Client: The target is the addiction module antidote protein of the HigA family: MLMTKRKPATVAEILVEEFMMPMGLTQAALAEAMGVQRKHVNELCNDRRSVTAATALILARVFGNSPDFWLNVQRRSDLWNAMHSPKERSRIERAKPLKNAA

The starting nanobody is: EVQLVESGGGLVKPGGSLRLSCAASGFTVSDYPMAWFRQAPGKEREFVSAILNGVLTSYADSVKGRFTISRDNAKNSLYLQMNSLRAEDTAVYYCAAKFTGDHPGFLKGFSVWGQGTLVTVSS

Consultant: All the structures and outcomes here are computed, so they are plausible predictions that no measurement has confirmed.

Client: Numbering sequentially along each chain, what does the binder gain or lose with L56->F/G101->K/D102->I/H103->W?

Consultant: This design is predicted to impair binding severely, and it has no reliable placement on the target. Originally, binder L56 rests against target L25 and A33, while binder D102 hydrogen-bonds to target S66. Isoleucine cannot make that side-chain bond, and the other swaps add bulk, but none can be singled out.

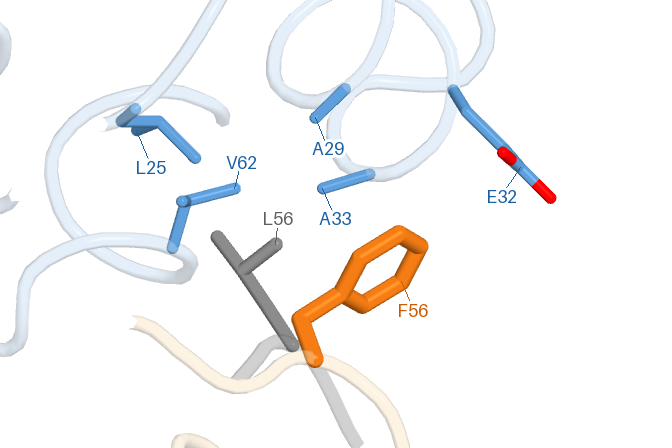
L56->F is overlaid on the earlier pose near target L25, A29, E32, A33 and V62, with the old side chain gray, the new one orange and the target's residues blue. Here and below, any dashes link polar atoms that lie close in one sampled model; only those that persist from model to model count as bonds in the text.

Client: What about F106->W in CDR3?

Consultant: It is predicted to impair binding. Binder F106 lies against target F19 and M23, and its backbone bonds to that of target E18. The larger tryptophan ring may fit this nonpolar patch less well, though its contacts are too uncertain to describe.

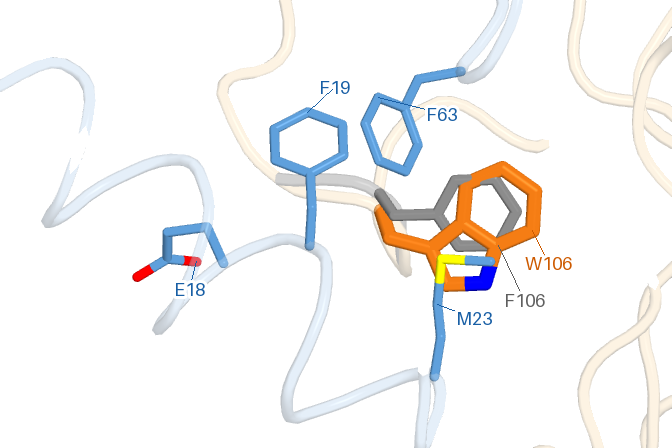
F106->W is shown with target E18, F19, M23 and F63.

Client: How does L52->N/D102->I/H103->G/P104->G fare?

Consultant: The prediction is a large impairment of binding, with no dependable bound structure. Binder L52, in CDR2, sits against target M23, V62 and F63, greasy surroundings for a polar asparagine. The side-chain bond to target S66 also becomes impossible, and the glycines may loosen CDR3. Any of these could contribute.

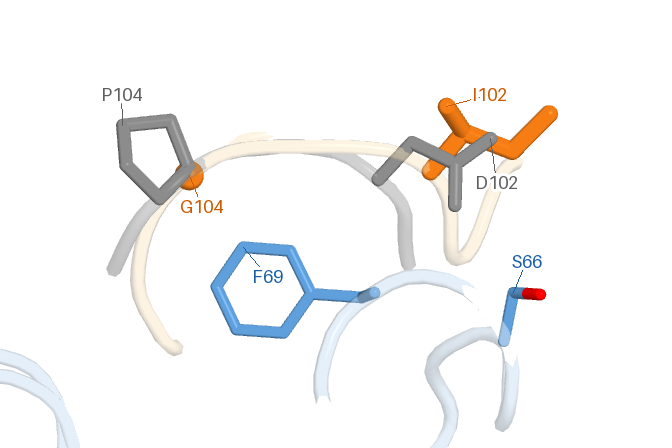
D102->I and P104->G appear with target S66 and F69.

Client: And L56->I/F106->I?

Consultant: That pair is predicted to impair binding and leaves the docking uncertain. Both binder positions stay hydrophobic, but isoleucine branches close to the backbone and has no ring. Shape may therefore matter where position 56 meets target L25 and A33, where position 106 meets target F19 and M23, or both.

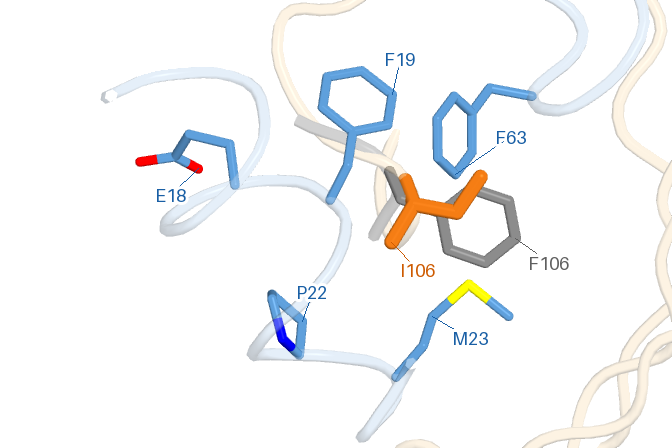
F106->I is drawn among target E18, F19, P22, M23 and F63.

Client: What happens with S58->K in CDR2?

Consultant: This swap is predicted to impair binding greatly. Binder S58 nestles against target M23 and hydrogen-bonds to its backbone. No trustworthy pose emerges with lysine, whose long, charged side chain is probably hard to accommodate so close to the target.

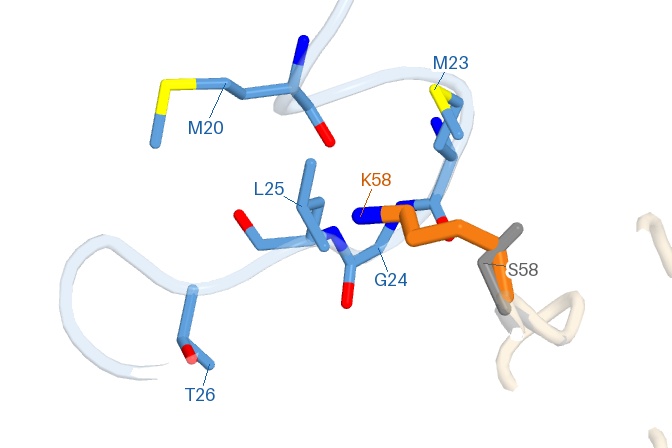
S58->K is overlaid on the earlier pose beside target M20, M23, G24, L25 and T26.

Client: Where does L56->D/D102->Y/P104->D/G105->Y land?

Consultant: Binding is predicted to be heavily impaired, and the new contacts are unclear. Binder position 56 trades a leucine on nonpolar target L25 and A33 for a charge. In CDR3, an acid and a bulky ring replace residues that skim target E18 and F19, and the aspartate bonded to target S66 is gone. Their separate costs are unknown.

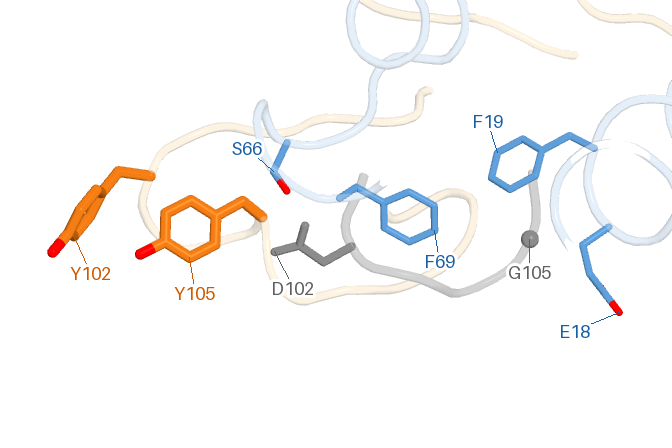
D102->Y and G105->Y are overlaid on the earlier pose with target E18, F19, S66 and F69.

Client: What does D102->V do alone?

Consultant: It is predicted to impair binding, and the binder's placement becomes doubtful. Valine removes a negative charge near target D68, which might seem helpful, but also gives up the side-chain hydrogen bond to target S66. The likely reading is that this bond is worth more than relief from repulsion.

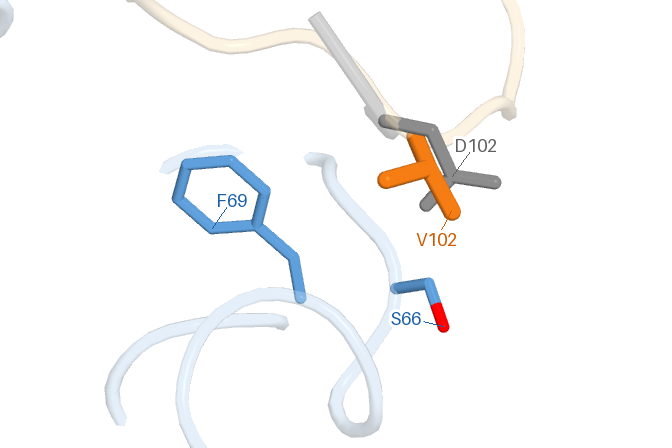
D102->V is shown beside target S66 and F69.

Client: How about L52->M/H103->Y/G105->Y/L107->W?

Consultant: Together they are predicted to impair binding sharply. In the start, binder L52 meets target M23, V62 and F63, binder L107 leans on target P22, and binder H103 and G105 only brush the area around target F19. Three large aromatics could crowd CDR3, but there is no credible pose to check, and the methionine's effect cannot be separated.

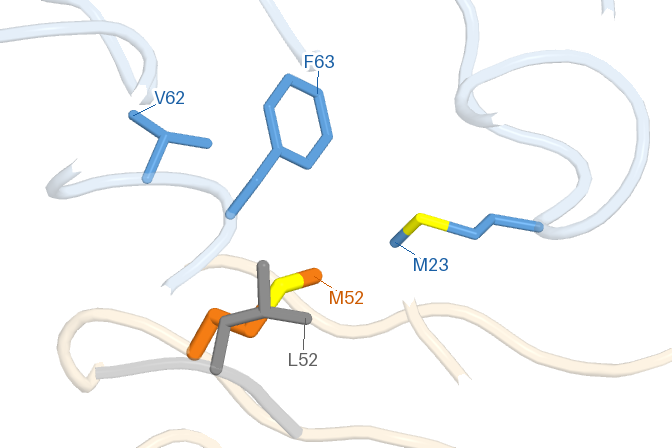
L52->M appears with target M23, V62 and F63.

Client: What is the outcome for S58->G?

Consultant: It is predicted to improve binding, and this design becomes the running best. Glycine gives up serine's bond to the target M23 backbone and only grazes target M23 and L25. Elsewhere, binder K64 gains a hydrogen bond to the backbone of target G24, while binder D102 settles against target S66 and bonds to its backbone too. Removing the side chain may let the binder seat better, which would also fit the lysine result.

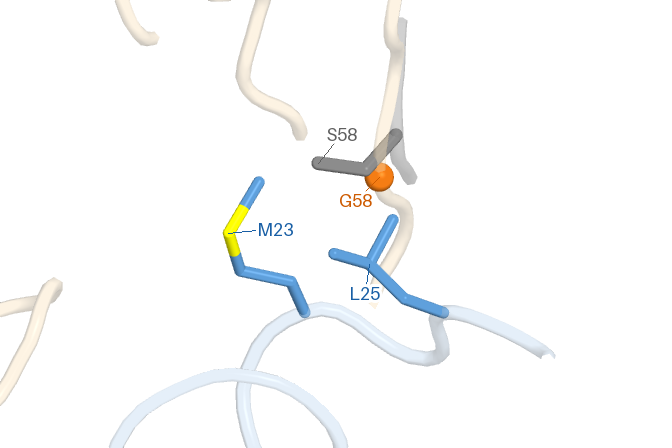
S58->G is drawn next to target M23 and L25.

Client: On that background, what does G101->P do?

Consultant: Predicted binding is essentially unchanged, so the running best keeps its glycine. Binder G101 lightly touches target G64 and N65, whereas proline rests against N65. The loop seems to tolerate a rigid residue here without profiting from it.

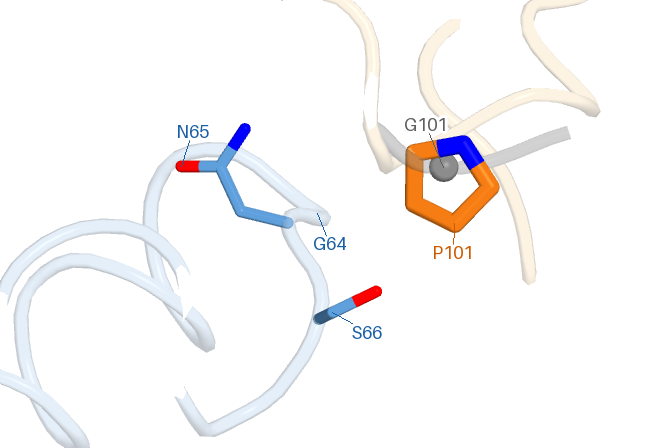
G101->P is shown with target G64, N65 and S66.

Client: And H103->S/K108->R?

Consultant: An improvement in binding is predicted, so both swaps join the running best. The contacts do not explain it. Binder position 103 only skims target F19 and F69 either way, position 108 makes no lasting contact, and binder D102 even loses its packing against target S66.

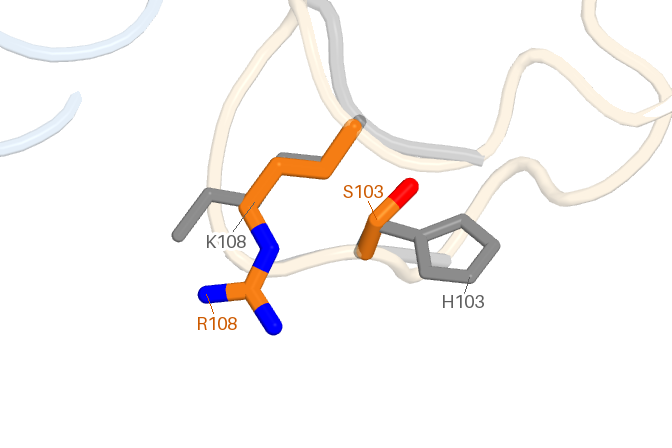
H103->S and K108->R are shown, with no target residue close enough to draw.

Client: What comes of A50->S in CDR2?

Consultant: This swap is predicted to impair binding severely. Both side chains make only glancing contact with target M23, and binder F47 gains packing on target P22, so the contacts offer no clear cause. Perhaps the added hydroxyl is buried without a hydrogen-bonding partner.

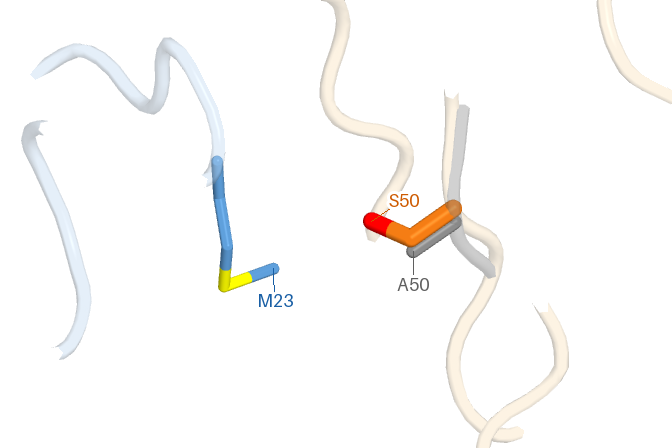
A50->S appears beside target M23.

Client: How does L52->M/G101->S/G105->S/R108->K compare?

Consultant: It is predicted to improve binding and takes over as the running best, with lysine restored at 108. Binder L52 was touching target M23 and F63; the flexible methionine lies against target M23, L25 and V62. Binder S101 bonds backbone to backbone with target G64, where glycine's backbone bonded to target N65. Binder S105 turns a faint contact with target E18 into a hydrogen bond.

In addition, binder P33 gains packing on target G64, and binder K98 bonds to the backbones of target F63 and G64. The richer polar network plausibly helps, but no single swap can take the credit.

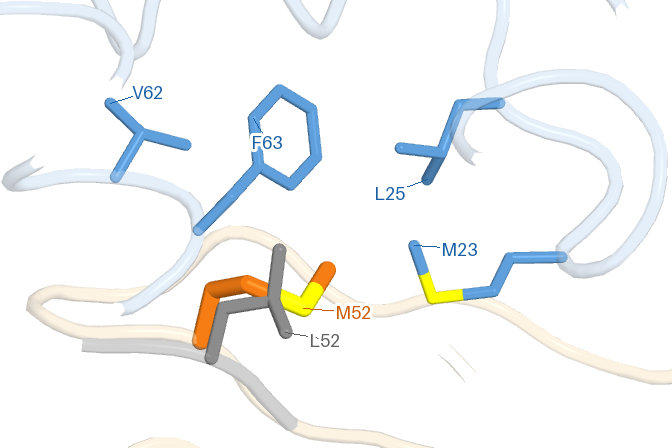
L52->M is drawn among target M23, L25, V62 and F63.

Client: What about Y59->L/T100->Q/S103->I/F106->L?

Consultant: A large impairment of binding is predicted. Leucine at binder position 106 keeps the contacts with target E18, F19 and M23 but no longer reaches target F63. Binder Q100 loses threonine's packing on target S66. Binder position 59 retains its backbone bond to target M23, and position 103 stays peripheral.

Neighbors shift too: binder N53 and K98 lose bonds to the backbones of target R61 and F63, respectively, and binder M52 trades target L25 for F63, although binder S101 gains contacts with target N65 and S66. The missing ring at 106 is one suspect among several.

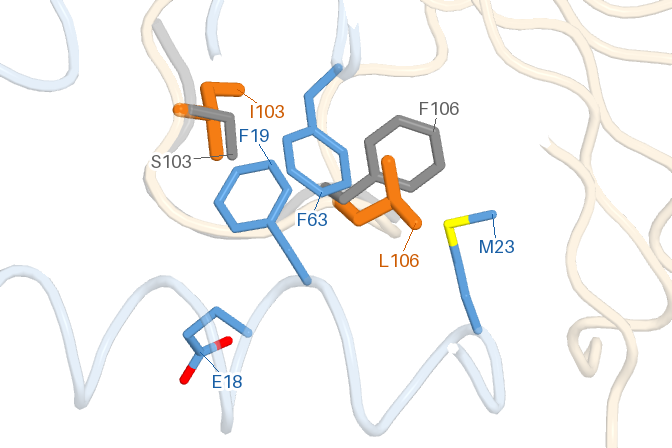
F106->L and S103->I appear with target E18, F19, M23 and F63.

Client: What does S103->H do?

Consultant: Restoring histidine is predicted to improve binding, giving a new running best. Like serine, it hardly touches target F19 and F69, so the effect is probably indirect. Binder P33 gains packing on target F63, binder L107 reaches target M23, and the binder S101 backbone bonds to target N65. Meanwhile, binder N53 and K64 lose their bonds to the backbones of target R61 and G24. The earlier gain from H103->S/K108->R thus cannot be read as a general preference for serine.

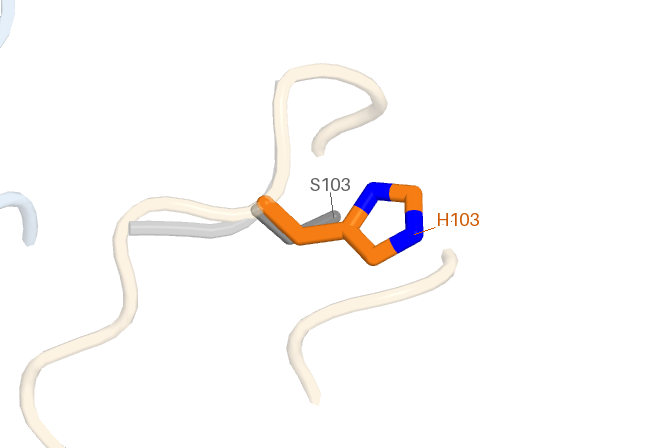
S103->H is shown, with no target residue near enough to include.

Client: And G58->W?

Consultant: It is predicted to impair binding strongly. Tryptophan presses on target M23, which glycine only grazed, but binder M52 loses target M23 and L25, and binder P33 loses target F63. The ring seems to win its own contact by displacing other parts of the binder.

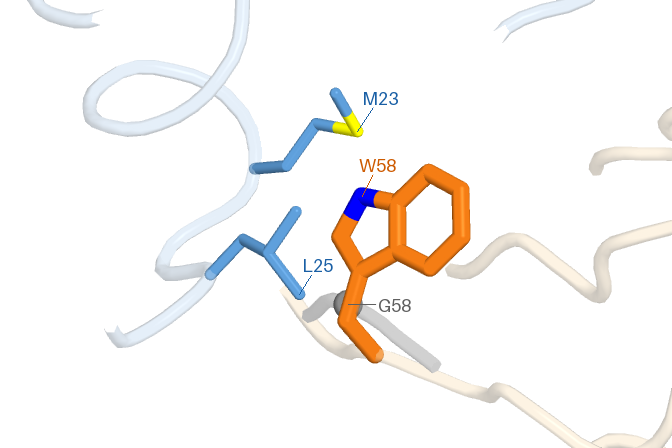
G58->W is drawn beside target M23 and L25.

Client: Which design is best overall?

Consultant: The one carrying L52->M/S58->G/G101->S/G105->S relative to the start. It is predicted to improve binding greatly over that design, and its interface is modelled with confidence. Its sequence is: EVQLVESGGGLVKPGGSLRLSCAASGFTVSDYPMAWFRQAPGKEREFVSAIMNGVLTGYADSVKGRFTISRDNAKNSLYLQMNSLRAEDTAVYYCAAKFTSDHPSFLKGFSVWGQGTLVTVSS

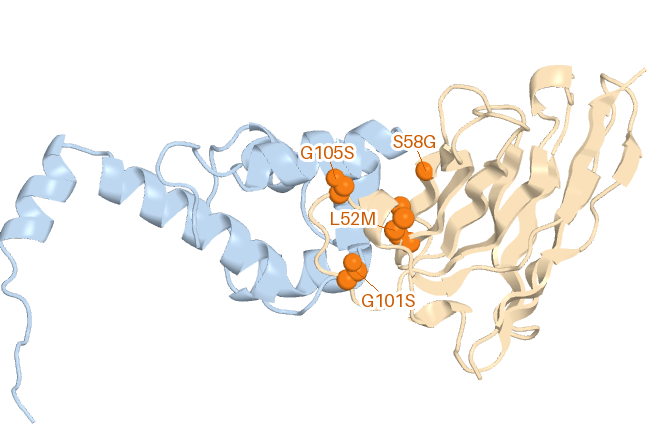
The whole final complex shows the target in pale blue and the binder in pale orange, with side chains that differ from the start as orange spheres.

Client: So what does this target want from a binder?

Consultant: The predictions favor well-fitted hydrophobic side chains around target M23, supplied by binder F47, M52, F106 and L107, with binder L56 covering target L25, A29, L30 and A33. Phenylalanine is preferred to tryptophan at 106, and designs with isoleucine or leucine there also fall behind, though alongside other swaps. Nearby binder positions do best small, with glycine at 58 and alanine at 50, while the binder Y59 backbone bonds to that of target M23.

They also favor polar contacts from CDR3. Binder K98 and S101 bond along target F63 to N65, and binder T100 and D102 engage target S66, with aspartate preferred to valine despite nearby target D68. Binder S105 bonds to target E18, although it, S101 and M52 are supported only as part of a group.

The predictions argue against long or bulky side chains at binder position 58, a hydroxyl at 50 and loss of the hydrogen-bonding side chain at 102. More tentatively, they discourage loading CDR3 with several large residues at once.